# Fitting a nanobody to an anti-sigma factor antagonist

The nanobody covered a largely nonpolar patch on a *Streptomyces* anti-sigma factor antagonist, formed by one helix face and a neighboring stretch of short helices and loops, with charged residues along one side. Its CDR2 loop lay across the patch, while CDR1 and CDR3 met the edge. All structures and outcomes described here were computed predictions, untested by experiment.

Target sequence: MTAVPSVRRADDCGAWAVVILTGEVDLALAPALREIVDALIADGRARIVLDLEDVSFMDSSALGVLVYAMRQAEALGGALRLAGPCEQVRRMLELTGLDTVVQVFARVAAACDHPDL

Starting nanobody sequence: QVQLVESGGGMVQPGGSLRLSCAASGFTISKYITSWVRRAPGKGPEWVSDIFLKSTFLYYADSVKGRFTISRDNAKNTLYLQMNSLKPEDTALYYCVKDSFIDGRRYLSWGQGTQVTVSS

A model of the two together, with the target as the first chain:
């Protein structure tokens, strides 16, 4: 399953804004991801789920944007949640330790149904 | 017991520099994400910088990029924040923070903070 790298909004899932990432997410796609995050934050949307089910690869540039999104959301009292990372992405999250400060779910529905804390 | 003790704050003129230190005990600093967070008068907390398990993977708030540098000394179990080109807007109480989720629950450990005052 190879797709052209992309980032786009999906329908909201309850109070959570959902952003779908597809393909290899690296330096080339990082600005587009940041732009969508900035738009969400500007609109006061601080509960953000990144749907990673169709993501095959992430590098340090992509992970940097995830940290940015997490900290921007938290500044508004919200959170960043990740859904459906593949093995490569999970290993990158573990290697950096990002998995210890962001919640990771098997799928979007689980991320949306999990209570706030 | 996890403890974080900040030091190095003080009063400085705009354009000046300060280096904050955070002595950590009760955990190994290189095994956790650690952060500098500041609280300016009348404002909520702002995450200034994070250092991750890989010391080359870092985060800076846009407001401090290019001026502040986070680092750690694993042998001394100490986190640092080098602050250059300081502005009045940097005036705040600066905290060292250990941040983690364990079993879906967020655990934040905060120091008592060190005051930085930048005034002309």
């Amino acid at each position: 399953m190879t797709a052209v790298p992309s980032v786009r909004r999906a329908d909201d899932c309850g109070a959570w804004a959902v952003v779908i990432l597809t393909g290899e997410v690296d330096l080339a796609l990082a600005p587009a991801l940041r732009e969508i995050v900035d738009a969400l934050i500007a609109d006061g949307r601080a509960r953000i789920v990144l749907d990673l089910e169709d993501v095959s690869f992430m590098d340090s540039s992509a992970l940097g944007v995830l940290v940015y999104a997490m900290r921007q959301a938290e500044a508004l009292g919200g959170a960043l949640r990740l859904a459906g990372p593949c093995e490569q992405v999970r290993r990158m999250l573990e290697l950096t330790g990002l998995d210890t400060v962001v919640q990771v779910f098997a799928r979007v529905a689980a991320a949306c149904d999990h209570p706030d804390l | 017991q996890v403890q974080l003790v900040e030091s190095g704050g003080g009063m400085v003129q705009p354009g000046g520099s300060l280096r904050l230190s955070c002595a950590a005990s009760g955990f190994t600093i290189s095994k956790y994400i650690t952060s500098w967070v500041r609280r300016a008068p009348g404002k909520g907390p702002e995450w200034v910088s994070d250092i991750f398990l890989k010391s080359t993977f870092l985060y800076y708030a846009d407001s401090v990029k290019g001026r502040f540098t986070i680092s750690r000394d694993n042998a001394k179990n100490t986190l640092y924040l080098q602050m250059n080109s300081l502005k009045p807007e940097d005036t705040a109480l600066y905290y060292c923070v250990k941040d983690s989720f364990i079993d879906g629950r967020r655990y934040l450990s905060w120091g008592q903070g060190t005051q930085v005052t930048v005034s002309s």

Residues are numbered sequentially along each chain, without an antibody numbering scheme. Each round compared a variant with the reference, the best design up to that point, and replacements were carried forward only when they improved on it.

## CDR2 and the nonpolar patch

Round 1 changed binder phenylalanine 57 to threonine, removing a CDR2 ring that rested on target Leu63, Gly64, Val67 and Thr96. With this replacement, the nanobody was predicted to bind worse. Threonine reached only target Thr96, and a small, polar side chain probably suited this greasy surface poorly.

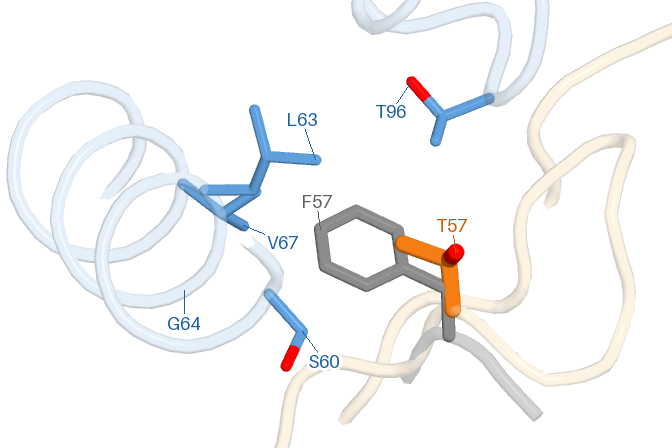
Binder phenylalanine 57 (gray) to threonine (orange), with target Leu63, Gly64, Val67 and Thr96 in blue. These views use one predicted model apiece and draw its polar contacts as dashes; the discussion ignores those that don't recur across predictions.

Round 2 changed lysine 54 to isoleucine in CDR2, where the lysine lay against target Leu95. In predicted binding, the variant was improved, and it became the reference. Isoleucine touched the same leucine, so the likely benefit was a better chemical match: a nonpolar partner, with no charge to pull away from water.

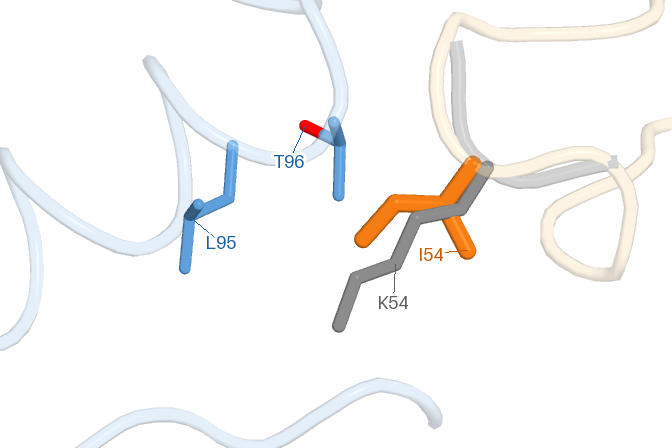
Binder lysine 54 to isoleucine, beside target Leu95 and Thr96.

Round 3 combined tyrosine 59 to phenylalanine in CDR2 with glycine 104 to methionine in CDR3. The tyrosine had covered target Val67, Tyr68 and Arg71, while the glycine only grazed target Gln103 and Leu117. For modelled binding, the pair was a step backward.

Binder Phe59 met target Gly64 and Val67, and binder Met104 met target Glu74. The whole nanobody shifted, gaining other contacts but losing the salt bridge from its Asp99 to target Arg71 and a backbone hydrogen bond to target Thr100. Either replacement could have been responsible.

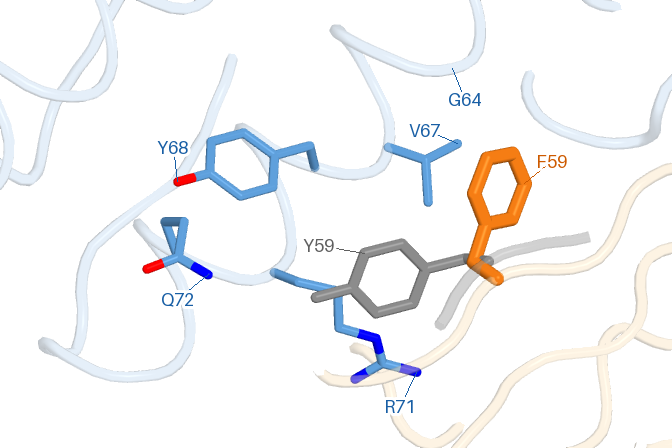
Binder tyrosine 59 to phenylalanine, near target Gly64, Val67, Tyr68 and Arg71.

## CDR3 along the edge

Round 4 paired phenylalanine 101 to histidine with arginine 106 to asparagine, both in CDR3. The phenylalanine had lain along target Thr100 through Gln103, bonding backbone to backbone with Thr100, and the arginine had formed a salt bridge with target Glu74. With both replacements, the nanobody was expected to bind less well.

Binder His101 touched only target Thr100, and binder Asn106 hydrogen-bonded to the backbone of target Val101. Reduced packing, the missing salt bridge or both may have mattered.

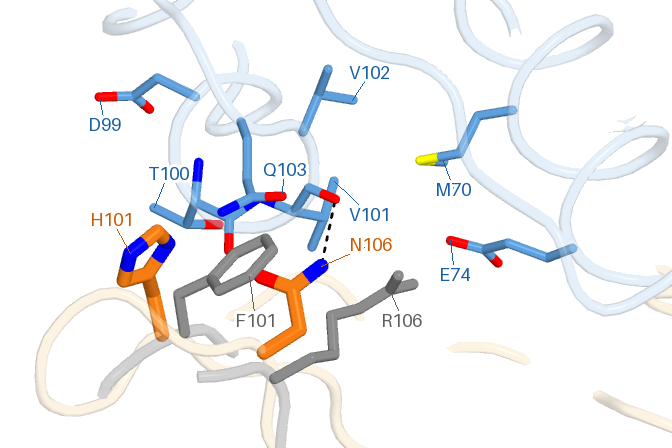
Binder phenylalanine 101 to histidine and arginine 106 to asparagine, with target Glu74 and Thr100 through Gln103.

Round 5 changed binder phenylalanine 101 to asparagine alone, again removing the ring from target Thr100 through Gln103. Computed binding was essentially unchanged, so the phenylalanine stayed. Asparagine touched only target Thr100 and hydrogen-bonded to its backbone. The ring thus seemed dispensable, which cast suspicion on the loss of the arginine in the previous round.

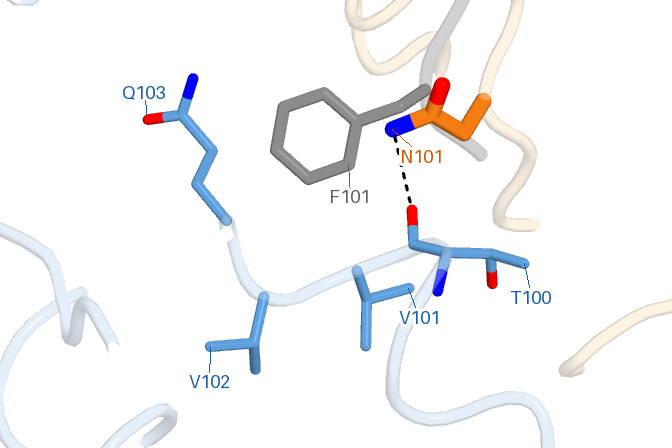
Binder phenylalanine 101 to asparagine, alongside target Thr100 through Gln103.

Round 6 changed binder phenylalanine 101 to leucine, against that same target stretch. In terms of predicted binding, this was an improvement, and Leu101 joined the reference. It kept the backbone bond to target Thr100 and lay against Val101, Val102 and Gln103, while binder Arg106 gained a hydrogen bond to the target Val101 backbone. Leucine may have preserved useful packing while letting the loop settle more comfortably.

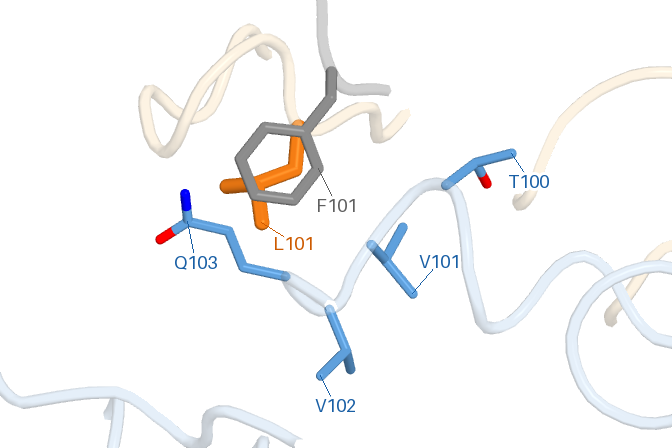
Binder phenylalanine 101 to leucine, alongside target Thr100 through Gln103.

## Around the target's Gly97 turn

Round 7 changed isoleucine 33 to aspartate in CDR1, where the isoleucine touched target Gly97 and Val101. With this replacement, the nanobody was predicted to bind far worse. Aspartate still touched target Val101 and hydrogen-bonded to Thr100, but binder Leu53 lost its backbone bond to target Thr96. Placing a charge against nonpolar surface probably cost more than the new bond repaid, and appeared to unsettle CDR2.

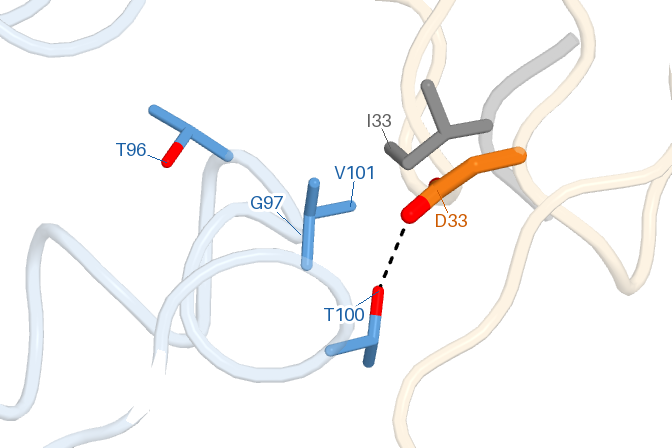
Binder isoleucine 33 to aspartate, near target Gly97, Thr100 and Val101.

Round 8 combined isoleucine 33 to valine in CDR1 with serine 100 to valine in CDR3. The isoleucine had contacted target Gly97 and Val101, while the serine only brushed target Thr100 and Val101. Modelled binding was improved, and both replacements entered the reference.

Binder Val33 retained the contact with target Val101, and binder Val100 remained at the fringe. These contacts did not explain the gain, and neither replacement could be credited alone.

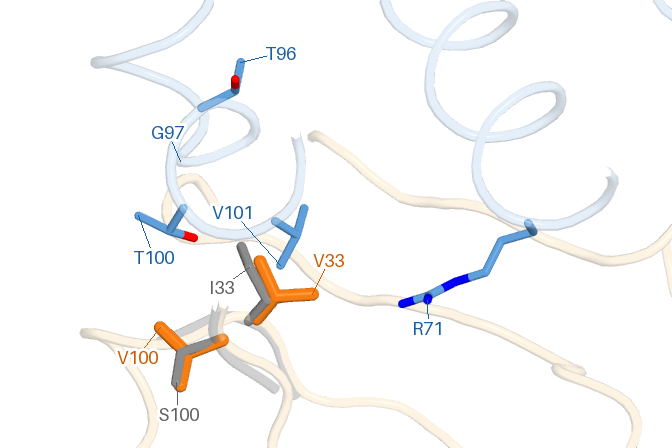
Binder isoleucine 33 to valine and serine 100 to valine, with target Gly97, Thr100 and Val101.

Round 9 changed binder isoleucine 54 to methionine, at a position that by then touched both target Leu95 and Thr96. For predicted binding, this was neither a gain nor a loss, and isoleucine stayed. Methionine kept both contacts and added a backbone bond to target Thr96, which binder Phe52 no longer touched. Either nonpolar side chain seemed adequate here.

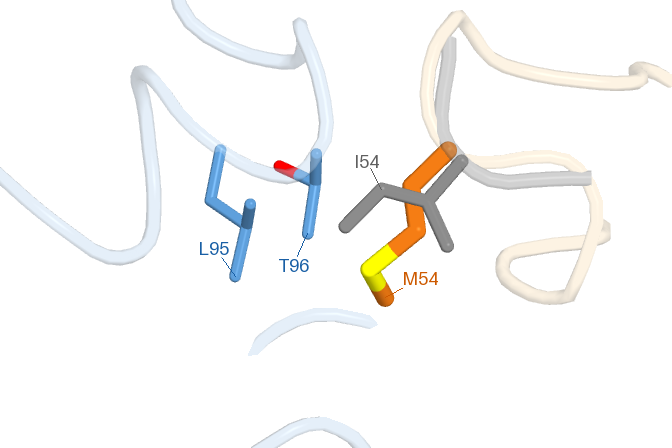
Binder isoleucine 54 to methionine, beside target Leu95 and Thr96.

## The helix bearing target Arg71 and Glu74

Round 10 changed arginine 106 to serine in CDR3. The arginine had rested on target Glu74 in a salt bridge and bonded to the target Val101 backbone, despite lying near the like charge of target Arg71. With serine, the nanobody was expected to bind worse. The short side chain made no lasting target contact, suggesting that arginine's attractions had outweighed the repulsion.

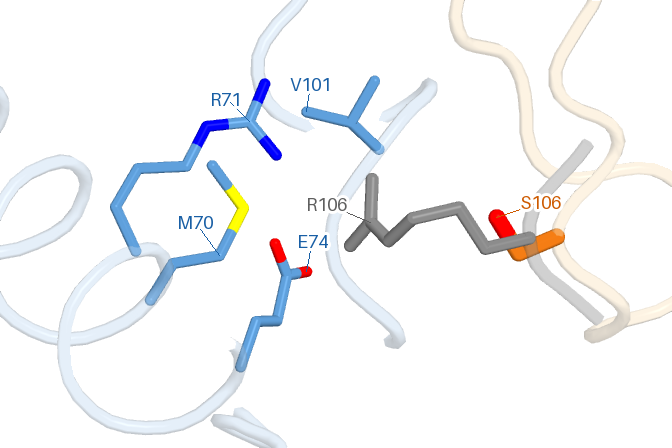
Binder arginine 106 to serine, near target Arg71, Glu74 and Val101.

Round 11 changed binder arginine 106 to tyrosine, again replacing the link to target Glu74 and Val101. In computed binding, the variant was severely impaired. Tyrosine kept the backbone hydrogen bond and leaned on target Val101 and Leu117, but offered Glu74 no charge partner. Packing apparently could not replace the salt bridge, although the contacts did not explain why the penalty was so large.

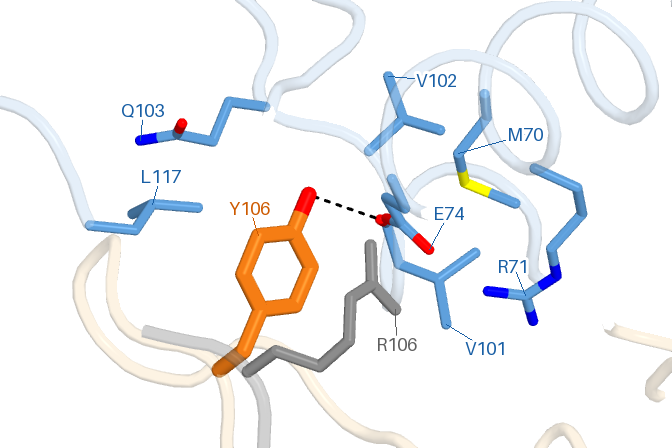
Binder arginine 106 to tyrosine, near target Glu74, Val101 and Leu117.

Round 12 paired valine 33 to tryptophan in CDR1 with tyrosine 59 to methionine in CDR2. The valine had touched target Val101, and the tyrosine target Val67, Tyr68 and Arg71. For predicted binding, this was a long step backward.

Tryptophan spread across target Val67, Gly97, Leu98 and Val101, while methionine met Gly64 and Val67. Binder Phe52 lost target Leu98, and binder Phe57 slid from target Gly64 and Val67 toward Ser60. Crowding by tryptophan was plausible, but could not be separated from the loss of tyrosine.

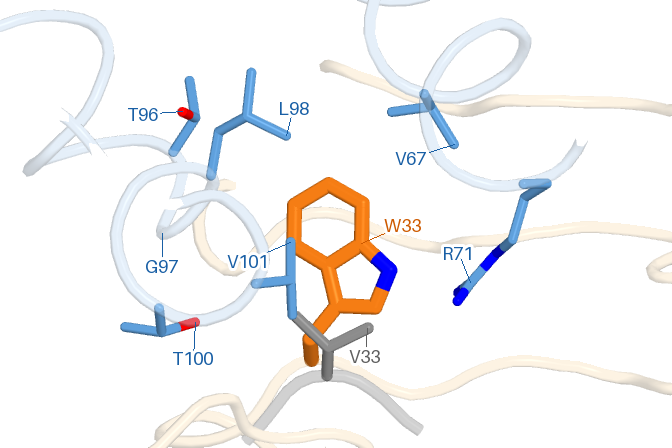
Binder valine 33 to tryptophan, among target Val67, Gly97, Leu98 and Val101.

Round 13 changed aspartate 50 to glutamine in CDR2, where the aspartate formed a salt bridge with target Arg71. With this replacement, the nanobody was predicted to bind about equally well, and aspartate was retained. Glutamine hydrogen-bonded to that arginine, whose salt bridge with binder Asp99 also disappeared. A neutral polar partner therefore seemed sufficient.

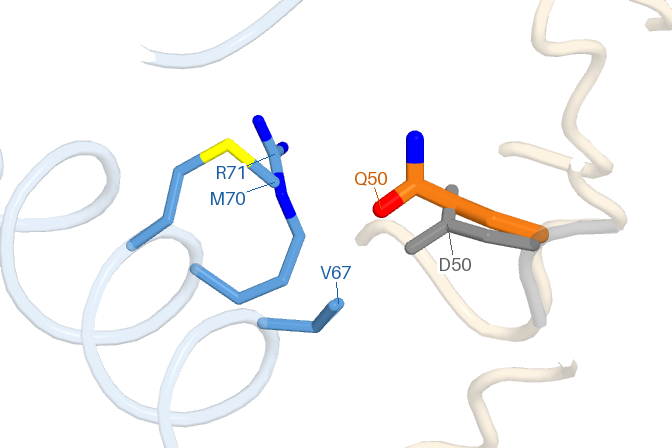
Binder aspartate 50 to glutamine, near target Val67, Met70 and Arg71.

Round 14 changed binder arginine 106 to glutamate, reversing a charge that had paired with target Glu74 and sat close to target Arg71. Modelled binding was impaired. Glutamate formed a salt bridge with target Arg71, but faced the like charge of Glu74 and lacked the bond to the Val101 backbone. Every replacement at this position had given up the pairing with target Glu74, making it the likeliest reason to keep arginine.

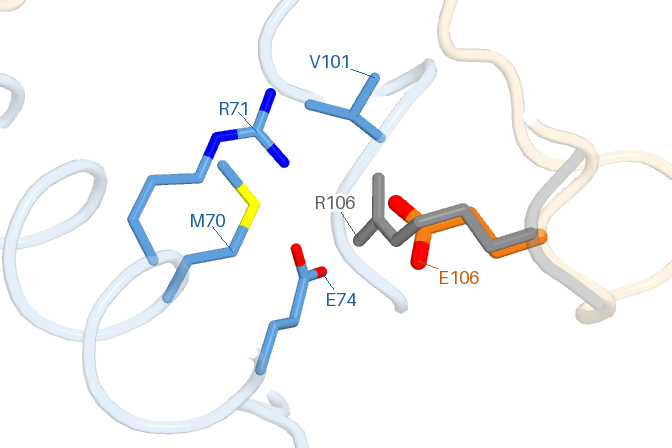
Binder arginine 106 to glutamate, near target Arg71, Glu74 and Val101.

## The CDR2 rings over target Val67

Round 15 changed binder phenylalanine 52 to isoleucine, removing a ring nestled among target Val67, Thr96 and Leu98. In terms of expected binding, it was a major setback. Isoleucine reached only target Thr96, while binder Ile54 lost that threonine and binder Tyr59 lost target Arg71. The ring probably both spanned the patch and helped position its neighbors.

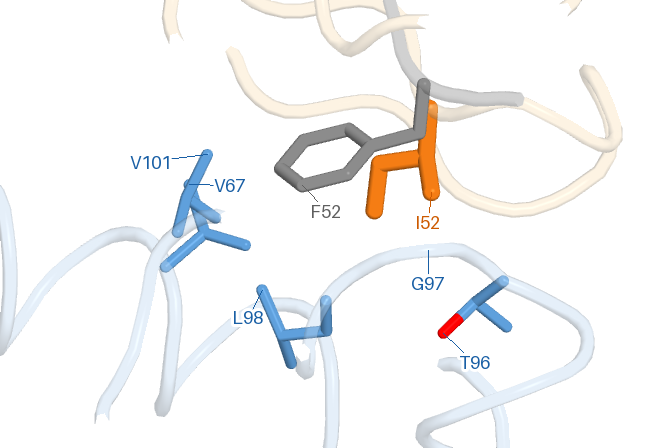
Binder phenylalanine 52 to isoleucine, among target Val67, Thr96 and Leu98.

Round 16 changed binder phenylalanine 57 to tryptophan, enlarging the ring that covered target Leu63, Gly64, Val67 and Thr96. With tryptophan, the nanobody was predicted to bind much worse. The new ring met target Ser60, Leu63 and Thr96, and binder Ile54 lost its contact with that threonine. The extra bulk may have kept CDR2 from seating closely.

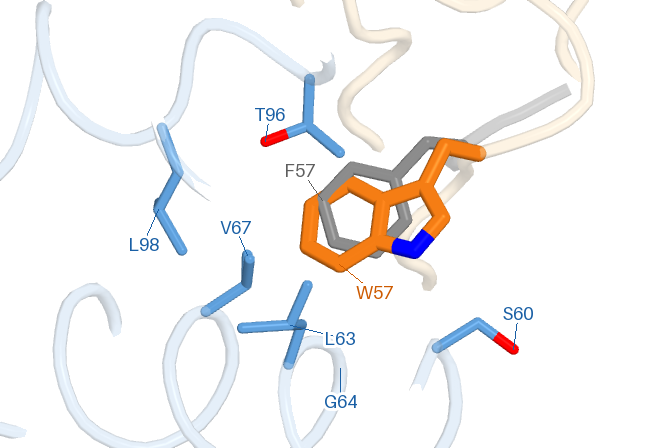
Binder phenylalanine 57 to tryptophan, with target Ser60, Leu63, Val67 and Thr96.

Round 17 changed binder phenylalanine 57 to valine, over the same target residues. Computed binding was about unchanged, and phenylalanine stayed. Valine touched target Ser60, Leu63 and Thr96, while binder Phe52 gained target Gly97 and binder Leu53 gained packing against target Thr96.

Valine and tryptophan had the same partners, so those alone could not explain their outcomes. Valine probably avoided both the bulk of tryptophan and the polarity of the similarly sized threonine.

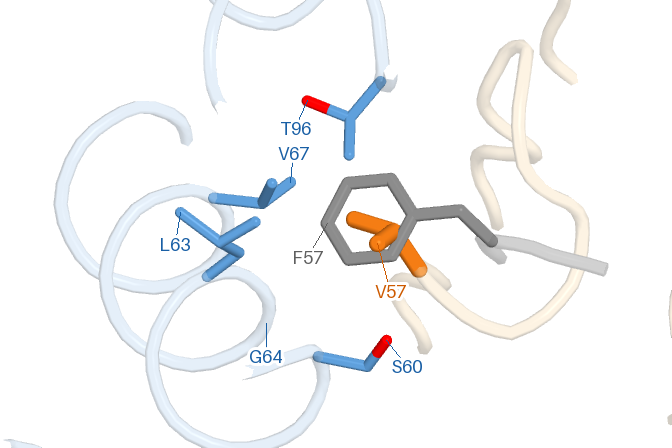
Binder phenylalanine 57 to valine, with target Ser60, Leu63, Val67 and Thr96.

## CDR3 beside target Val102

Round 18 changed binder leucine 101 to alanine. The leucine had lain against target Val101 and Val102, with a backbone bond to Thr100. For predicted binding, the replacement was a step backward. Alanine kept the bond and the contact with target Val101 but fell short of Val102, suggesting that leucine's nonpolar reach contributed to its advantage.

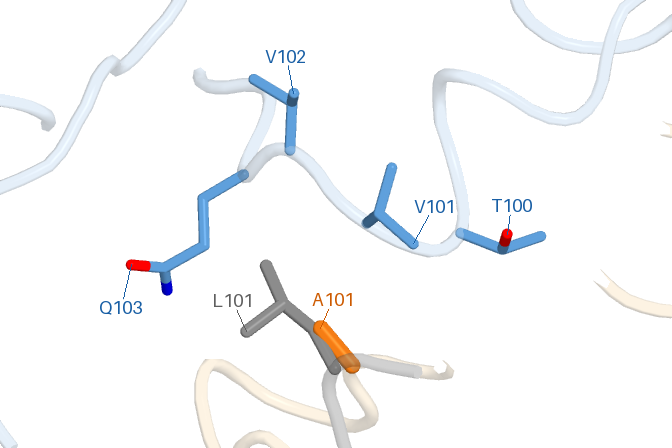
Binder leucine 101 to alanine, alongside target Thr100, Val101 and Val102.

## The whole interface

The best design carried isoleucine 33 to valine, lysine 54 to isoleucine, serine 100 to valine and phenylalanine 101 to leucine. It was predicted to bind far better than the starting nanobody, and its interface was modelled with confidence.

Final nanobody sequence: QVQLVESGGGMVQPGGSLRLSCAASGFTISKYVTSWVRRAPGKGPEWVSDIFLISTFLYYADSVKGRFTISRDNAKNTLYLQMNSLKPEDTALYYCVKDVLIDGRRYLSWGQGTQVTVSS

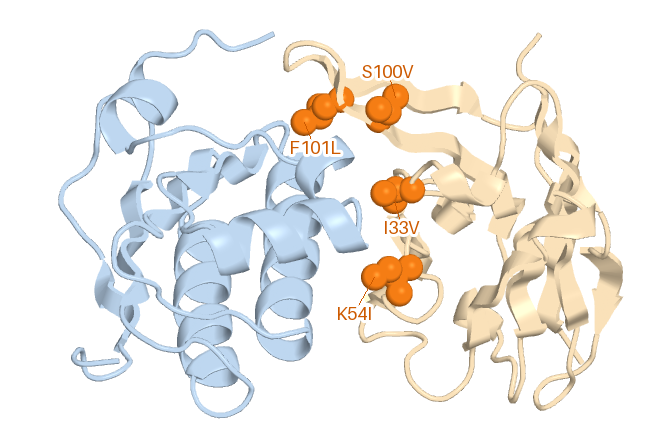
The final complex, with the target pale blue, the binder pale orange and side chains that differ from the start as orange spheres.

The predictions favored a binder that covered target Val67, Thr96 and their neighbors with well-sized nonpolar side chains. In CDR2, that meant phenylalanine at 52, phenylalanine or valine at 57, and isoleucine or methionine at 54. Binder Tyr59 was retained and valines at 33 and 100 were favored together, though none of these was tested alone. Backbone hydrogen bonds from binder Leu53 and Leu101 to target Thr96 and Thr100 accompanied this packing, with leucine the preferred side chain at 101.

On the charged side, the predictions favored binder Arg106 opposite target Glu74, and accepted either aspartate or glutamine at binder position 50 opposite target Arg71. They disfavored aspartate at binder position 33, threonine or tryptophan at 57, trimming 52 to isoleucine or 101 to alanine, and every replacement tried at 106.